The surface this antibody Fv covers runs from one helix, across a strand, to a second helix rich in aromatic side chains. It belongs to a NadR/Ttd14 AAA domain-containing protein from Chloroflexota.

Target sequence: MRVVLVGICGSGKTALARRLGRLGYEVRECGQEHSEVPHMWQVISRPDILIYLDASEPVVERRGQRHYVKRHVETQRRRLAHARAHCDLYIMTDDLTESEVLELALKFLSHYVPQKTLHLTDNP

Starting design: VH: QVQLVETGGGLVQPGGSLRLSCEASEISSGPLRMTWVRQAPGKGLEWVSLIGFIGETDLSDSLKGRFTVSRDNSKNTMNLEMNSLRAGDTAVYYCARREDPTLTPLAVWGQGTTVTVSS VL: AIQLTQSPSSLSASVGDRVTITCQATHDIGDSLNWYQQKPGKAPKLLIYDANKLYTGVPSRFSGSGFGTTFTFTISSLQPEDIATYFCHQNYALPSIFGPGTKVEIK

Predicted structure:
Amino acid sequence: MRVVLVGICGSGKTALARRLGRLGYEVRECGQEHSEVPHMWQVISRPDILIYLDASEPVVERRGQRHYVKRHVETQRRRLAHARAHCDLYIMTDDLTESEVLELALKFLSHYVPQKTLHLTDNP
Amino acid sequence: QVQLVETGGGLVQPGGSLRLSCEASEISSGPLRMTWVRQAPGKGLEWVSLIGFIGETDLSDSLKGRFTVSRDNSKNTMNLEMNSLRAGDTAVYYCARREDPTLTPLAVWGQGTTVTVSS
Amino acid sequence: AIQLTQSPSSLSASVGDRVTITCQATHDIGDSLNWYQQKPGKAPKLLIYDANKLYTGVPSRFSGSGFGTTFTFTISSLQPEDIATYFCHQNYALPSIFGPGTKVEIK
């Protein structure tokens, strides 16, 4: 089961990926916020589960990146619009610690039932 | 096979309130996102709201302030609280969701519940 | 927000005819366009997803094509049970809206 994380810079993708990885999940970050190909996350990363992490512009600034001069939260959100519409879990991290974000992700993953009904009737 | 069942529709006067519920059939459907879609008589389908597993919501801008969506995962239900109802809210309300966590759009639909707002 | 149009708004055709419906989006939505069938008094049913993929159990006479802003839905040989309204639906971005629908009738 492949878990893919998308979200704007400063939303906490790297921290969550590392913590899920230590728990044994196959987790990948996808740099969708830097791509003008709207569905890059889908074609390149091929997730079973897509988790979208979000943060408001003031929170991103407070999380400490003085050197994000060319960074535009609005532009990144536009590049992420397809992922936002398709994600399985959306987490607004503004008021959450890294541990709380992990707890929500784990709660989601623990209830996951990845059953796709396949009508395989070719039993010769 | 998962089935969705909407309840709570009925006749209500303008300004009134109703609470709709959508329950997934007896099989746990996991943490899938759920959607309300409505259809006024003789009209097309109108997206109303989306709610995810942890209560994250998106709601049609025109309905903000009057409608609230919520979810009870222990009962596999989604609710739509409708307040300050108007004649324009008269519709069949469907709940819908993905069959599968990825890639499949709204493949599972309830039969709908009818809300009639009339004096 | 992304808007969808459909043409025609209605059509009448004979059994066995090829029927074509067009959906247009105001923005490039890639392949994130789906097609639904709704029969009178019934909930919508998914027919085609991701522009051209046939949903499980849907007859092969239904097909879809397109990418970007223009999409086509085709019934290769119209059957009596295909009398319905057909909706396109975009799930490229929220809000995920439906097109206005195309009513298909038998002559």

Binder residues are marked VH or VL, all others are the target's, and numbering is sequential along each chain. Every structure here is predicted, and every outcome is computed from the modelled interface rather than measured. Each mutant is built on and compared with the incumbent, the best design so far.

## VH F53Y and VH R98E

VH Phe53 rests against Lys107, Phe108 and His111, while VH Arg98 hydrogen-bonds to the His86 backbone and forms a salt bridge with Asp88. Should these substitutions be avoided?

Yes, predicted binding drops sharply, and the mutant cannot be placed reliably. Glutamate probably repels Asp88, although the added tyrosine hydroxyl may share the blame.

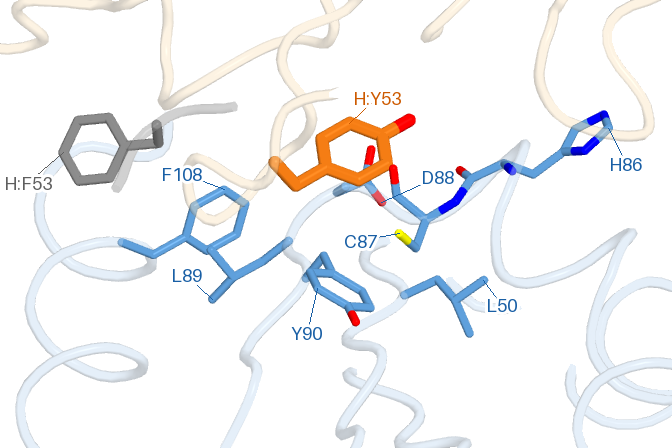
VH F53Y laid onto the earlier pose near Leu89 and Phe108, with the old side chain gray, the new one orange and target residues blue. Dashes in these pictures mark polar contacts in a single prediction; the discussion ignores those that don't recur across predictions.

## VH D100L and VL A93Y

VH Asp100 only grazes Gln115, and VL Ala93 brushes Ala81 and Ala85. How does this mutant compare with the incumbent?

It probably matches the incumbent's predicted binding, and is not kept. The pose shifts: VH Leu100 meets Tyr112 as VH Pro101 loses it, while VL Tyr93 merely skims Ala85. One contact seems to replace another.

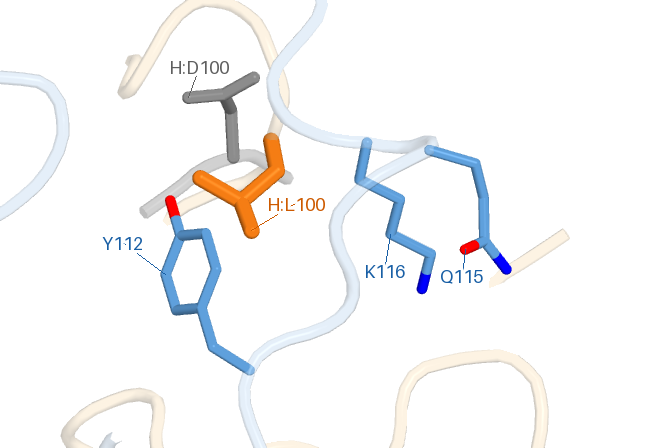
VH D100L with Tyr112, Gln115 and Lys116.

## VL L94V

VL Leu94 lies against Arg84 and Ala85 on the first helix. What does valine do to affinity?

It reduces predicted affinity and leaves the pose uncertain. Shorter and branched close to the backbone, valine may not reach the helix as leucine does.

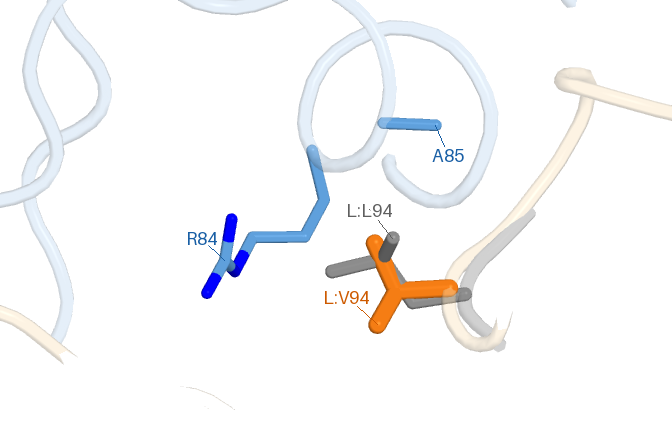
VL L94V with Arg84 and Ala85.

## VH F53H

This substitution alters only the ring facing Lys107, Phe108 and His111. Is it positive, negative or null for affinity?

Strongly negative, by prediction, with no dependable pose. The smaller, more polar histidine is probably a poor partner for Phe108 and the hydrocarbon stem of Lys107.

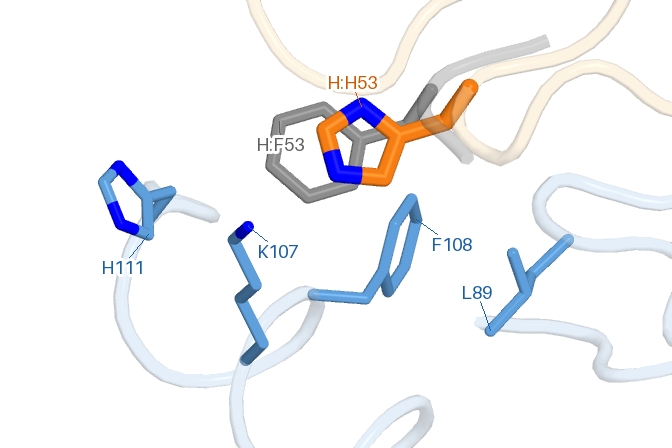
VH F53H with Leu89, Lys107, Phe108 and His111.

## VH P101H and VL L94M

VH Pro101 touches Tyr112, and VL Leu94 covers Arg84 and Ala85. Is this mutant worse at binding than the incumbent?

No, they are predicted to be comparable, and the incumbent stays. VH His101 finds no lasting partner, while VL Met94 retains Ala85, perhaps through the reach that valine lacks. Elsewhere, VH Leu103 gains Trp41 and VH Arg98 loses its bond to His86, changes that may offset each other.

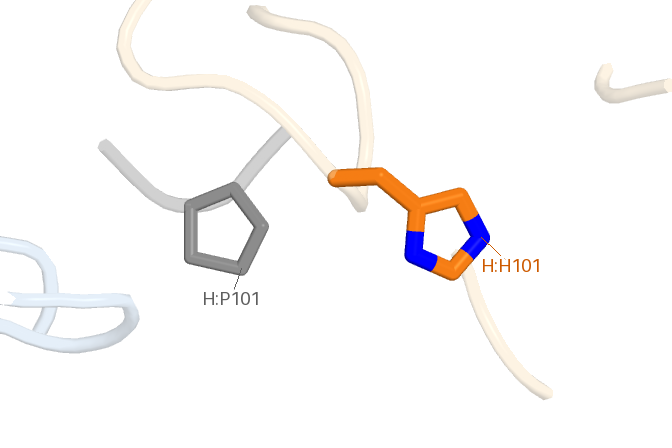
VH P101H, with the old binder laid onto the new pose and no target residue close enough to draw.

## VH R98D

VH Arg98, in CDR-H3, engages both His86 and Asp88. Should aspartate be avoided here?

Yes, computed binding falls steeply, and no clear pose emerges. Aspartate cannot donate arginine's hydrogen bonds and probably repels Asp88. An acid at this position is thus costly even without a second substitution.

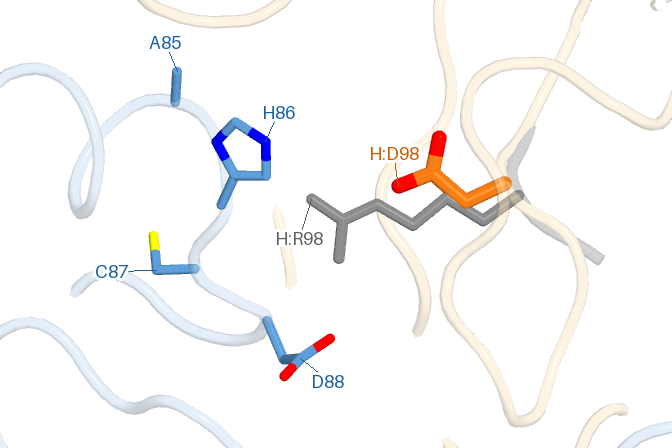
VH R98D laid onto the earlier pose, near His86, Cys87 and Asp88.

## VH G55N and VH E99R

VH Gly55 has no consistent target contact, and VH Glu99 just brushes Gln115. How does this pair fare against the incumbent?

It is predicted to outperform it, and both substitutions carry forward. Neither new residue holds the target steadily. Instead, VH Arg33 gains a hydrogen bond to the Arg84 backbone, while VH Thr102 meets Ile49 and bonds through its own backbone to Asp88. The benefit looks indirect, perhaps from loops settling differently, and cannot be assigned to either substitution.

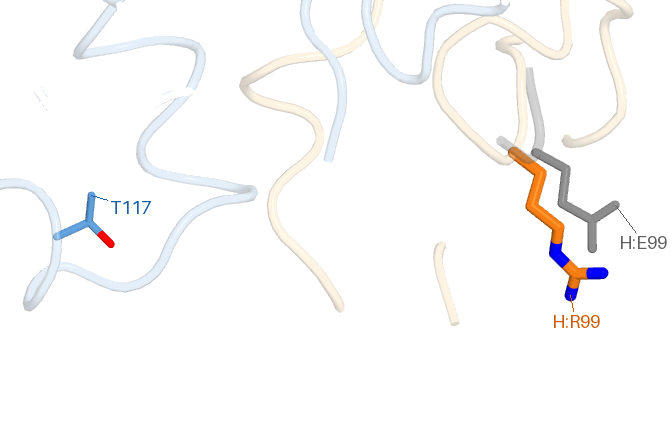
VH E99R with Thr117.

## VH F53I and VH E56G

VH Phe53 faces the aromatic helix, while VH Glu56 lies along Tyr90 and bonds to its backbone. What do these substitutions do to affinity?

They greatly reduce predicted affinity, leaving no trustworthy pose. Losing both a flat ring and a contact with the strand may loosen CDR-H2 in two places, though the effects are not separated.

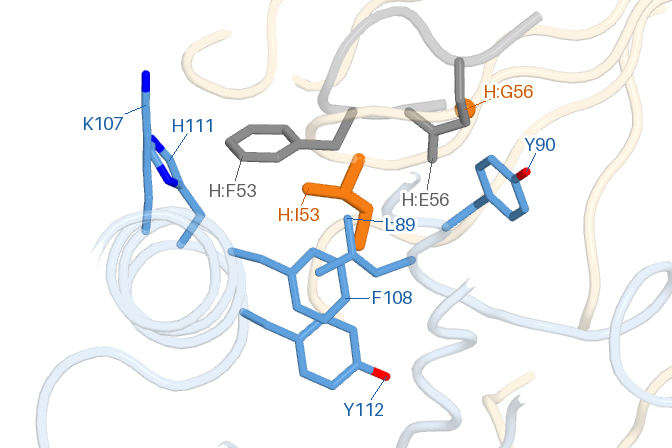
VH F53I and VH E56G with Tyr90, Lys107, Phe108 and His111.

## VH L32Q and VH R98P

VH Leu32 lightly touches Asp88 and Tyr112. VH Arg98 now bonds to the backbones of His86 and Cys87 and pairs with Asp88. Are the substitutions positive, negative or null?

Most likely very negative, and the modelled placement is unreliable. Proline offers none of arginine's polar contacts and may distort the loop; the glutamine could contribute too.

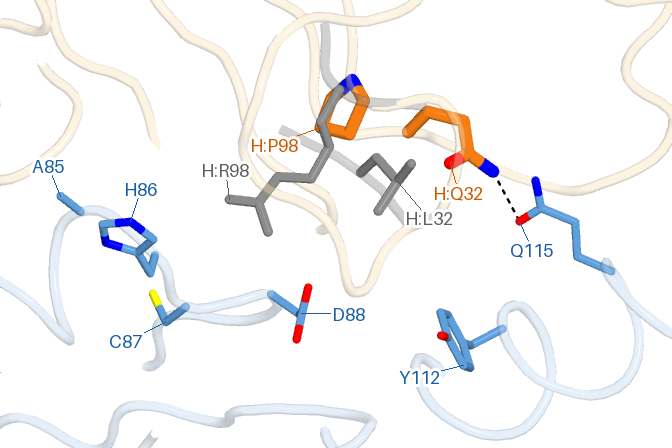
VH R98P and VH L32Q with His86, Cys87, Asp88 and Tyr112.

## VH S28V and VH P101I

VH Ser28 has no regular partner on the target, and VH Pro101 sits against Tyr112. Does this mutant bind less well than the incumbent?

Yes, it is predicted to be worse. VH Ile101 keeps Tyr112 and VH Val28 remains unengaged, but VH Arg98 loses its His86 bond and VH Thr102 lets go of Ile49 and Asp88. The pair may disturb the shape of CDR-H3.

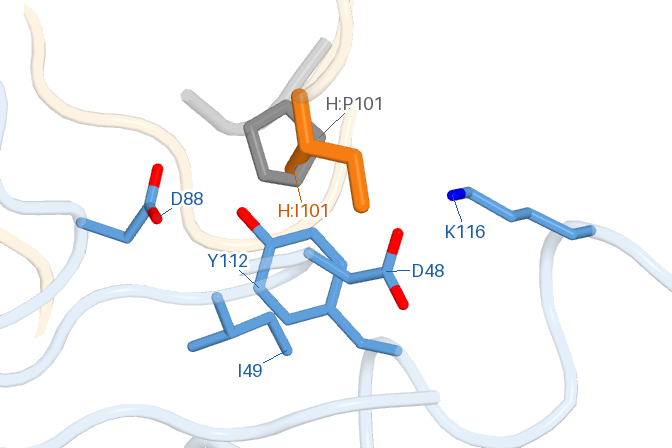
VH P101I with Ile49, Asp88 and Tyr112.

## VH I54V and VH L103G

VH Ile54 nestles among Leu89, Ile91 and Leu104, whereas VH Leu103 makes no persistent target contact. Should trimming both be avoided?

No, it boosts predicted binding, and this mutant becomes the incumbent. VH Val54 keeps Leu89 and Leu104, and VH Gly103 stays unengaged. VH Phe53 trades His111 for Leu89, while VL Asn91 adds a hydrogen bond to His86. Less bulk at either site may let neighbouring residues fit better.

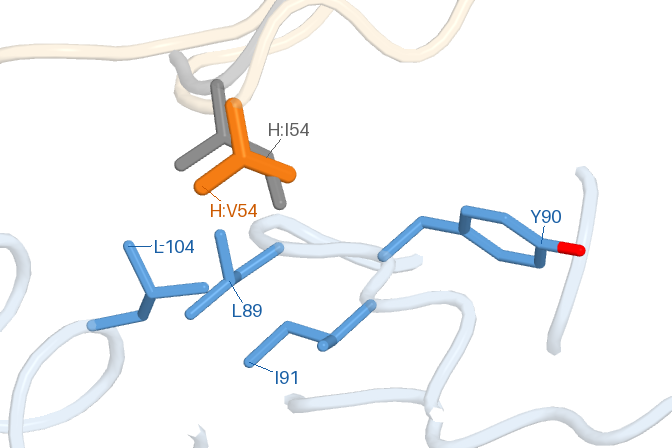
VH I54V with Leu89, Ile91 and Leu104.

## VH P31Y

VH Pro31, in CDR-H1, contacts Phe108, His111 and Tyr112. How does a tyrosine here compare with the incumbent?

It probably does better, according to the prediction, and is carried forward. VH Tyr31 keeps those partners, reaches Lys107 and hydrogen-bonds to His111. Nearby, the VH Ser28 backbone bonds to Tyr112, VH Leu32 meets Phe108, and VH Val54 moves from Leu89 to Ile91. Fuller coverage of the helix apparently outweighs losing the VH Asp58 salt bridge to Arg84 and the recently added VL Asn91 bond.

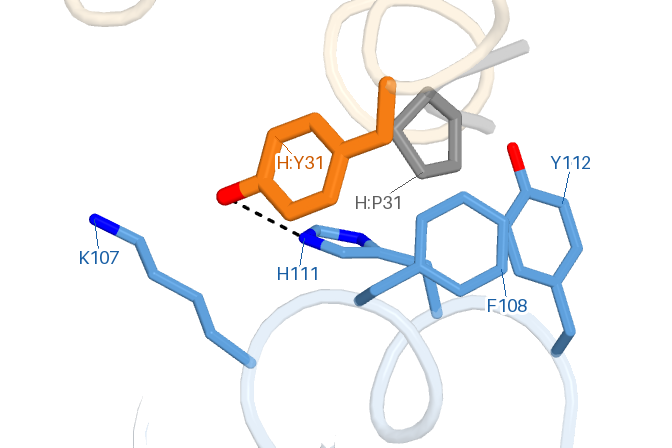
VH P31Y with Lys107, Phe108, His111 and Tyr112.

## VH Y31G

VH Tyr31 now spans the helix face from Lys107 to Tyr112. What does removing its side chain do to affinity?

It lowers predicted affinity. VH Gly31 only skims the surface, VH Ser28 loses Tyr112, and VH Asn55 gives up contacts it has by now formed with Met92. The VH Asp58 salt bridge returns but seems unable to make up for the missing ring.

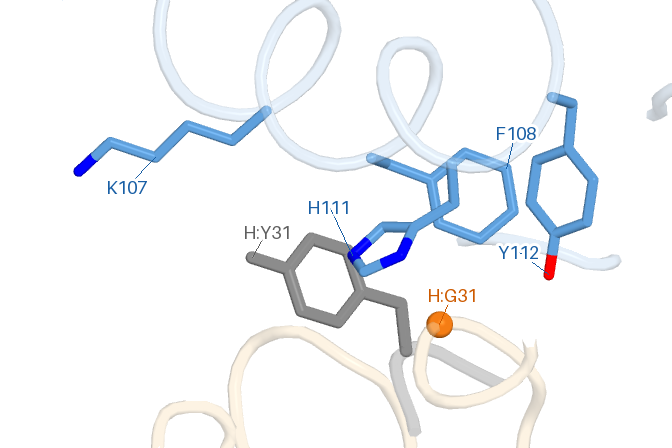
VH Y31G with Lys107, Phe108, His111 and Tyr112.

## VH P101R and VL Y92F

VH Pro101 leans on Tyr112, and VL Tyr92 on Pro38 and His82. Does this pair rate as positive, negative or null?

Null, most likely, for computed affinity, so the incumbent stands. VL Phe92 keeps both partners, suggesting that the hydroxyl is dispensable. VH Arg101 retains Tyr112 and bonds to the Asp48 backbone, but CDR-H1 sheds some helix contacts, possibly cancelling the gain.

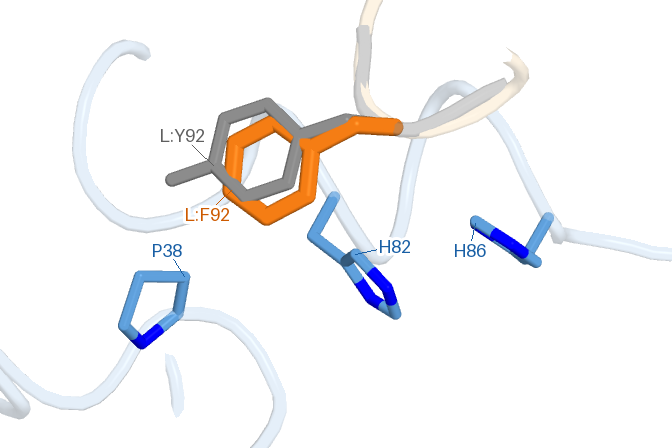
VL Y92F with Pro38, His82 and His86.

## VH R33Q and VH V54Y

VH Arg33 bonds to the backbones of Arg84, Ala85 and Cys87, despite Arg84's nearby positive charge. VH Val54 touches Ile91 and Leu104. Is this mutant a weaker binder than the incumbent?

Yes, far weaker by prediction, with no settled pose. Glutamine may fall short of those backbone groups, tyrosine may crowd the hydrophobic patch, or both.

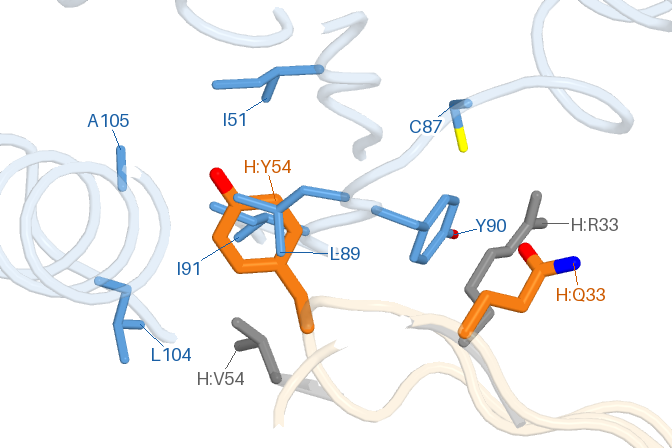
VH V54Y and VH R33Q laid onto the earlier pose, near Cys87, Leu89, Ile91 and Leu104.

## VH V54M

Here only VH Val54 changes, beside Ile91 and Leu104. Should methionine be avoided?

Yes, predicted binding drops a long way. VH Met54 reaches Leu89 and Leu104 and the VH Asp58 salt bridge returns, but VH Tyr31 loses Lys107 and VH Asn55 loses Met92. The longer side chain probably displaces its neighbours, so hydrophobicity alone seems insufficient.

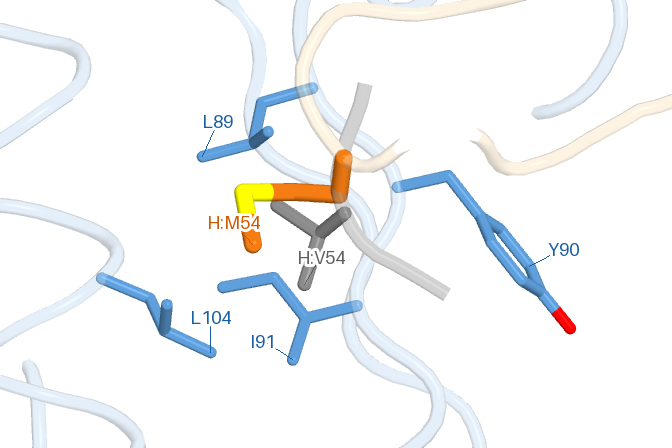
VH V54M with Leu89, Ile91 and Leu104.

## What the target wants

The best design is the incumbent established by VH P31Y, which also carries VH I54V, G55N, E99R and L103G. It is predicted to bind far better than the start, with a confidently modelled interface.

Final design: VH: QVQLVETGGGLVQPGGSLRLSCEASEISSGYLRMTWVRQAPGKGLEWVSLIGFVNETDLSDSLKGRFTVSRDNSKNTMNLEMNSLRAGDTAVYYCARRRDPTGTPLAVWGQGTTVTVSS VL: AIQLTQSPSSLSASVGDRVTITCQATHDIGDSLNWYQQKPGKAPKLLIYDANKLYTGVPSRFSGSGFGTTFTFTISSLQPEDIATYFCHQNYALPSIFGPGTKVEIK

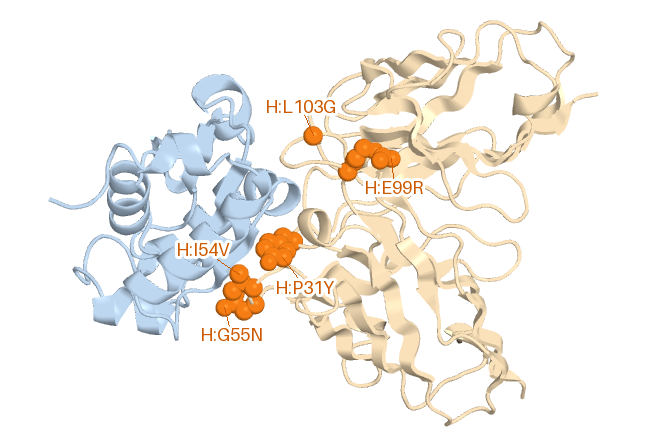
The whole final complex, with the target pale blue, the binder pale orange and side chains that differ from the start as orange spheres.

On the helix around Phe108, the predictions favor aromatic rings: tyrosine at VH 31 and phenylalanine at VH 53. Beside Ile91 and Leu104, they favor a compact, branched hydrophobic residue at VH 54, with VH Asn55 and VH Glu56 following the strand. The stretch from Arg84 to Asp88 appears to want hydrogen-bond donors, supplied by VH Arg33 and VH Arg98, the latter also pairing with Asp88. An aromatic ring at VL 92 and a side chain with leucine's reach at VL 94 cover the first helix.

The predictions argue against an acid at VH 98, histidine at VH 53, methionine at VH 54, glycine at VH 31 and valine at VL 94. They also favor substitutions that preserve neighbouring contacts, since a gain at one position can be offset elsewhere in the loops.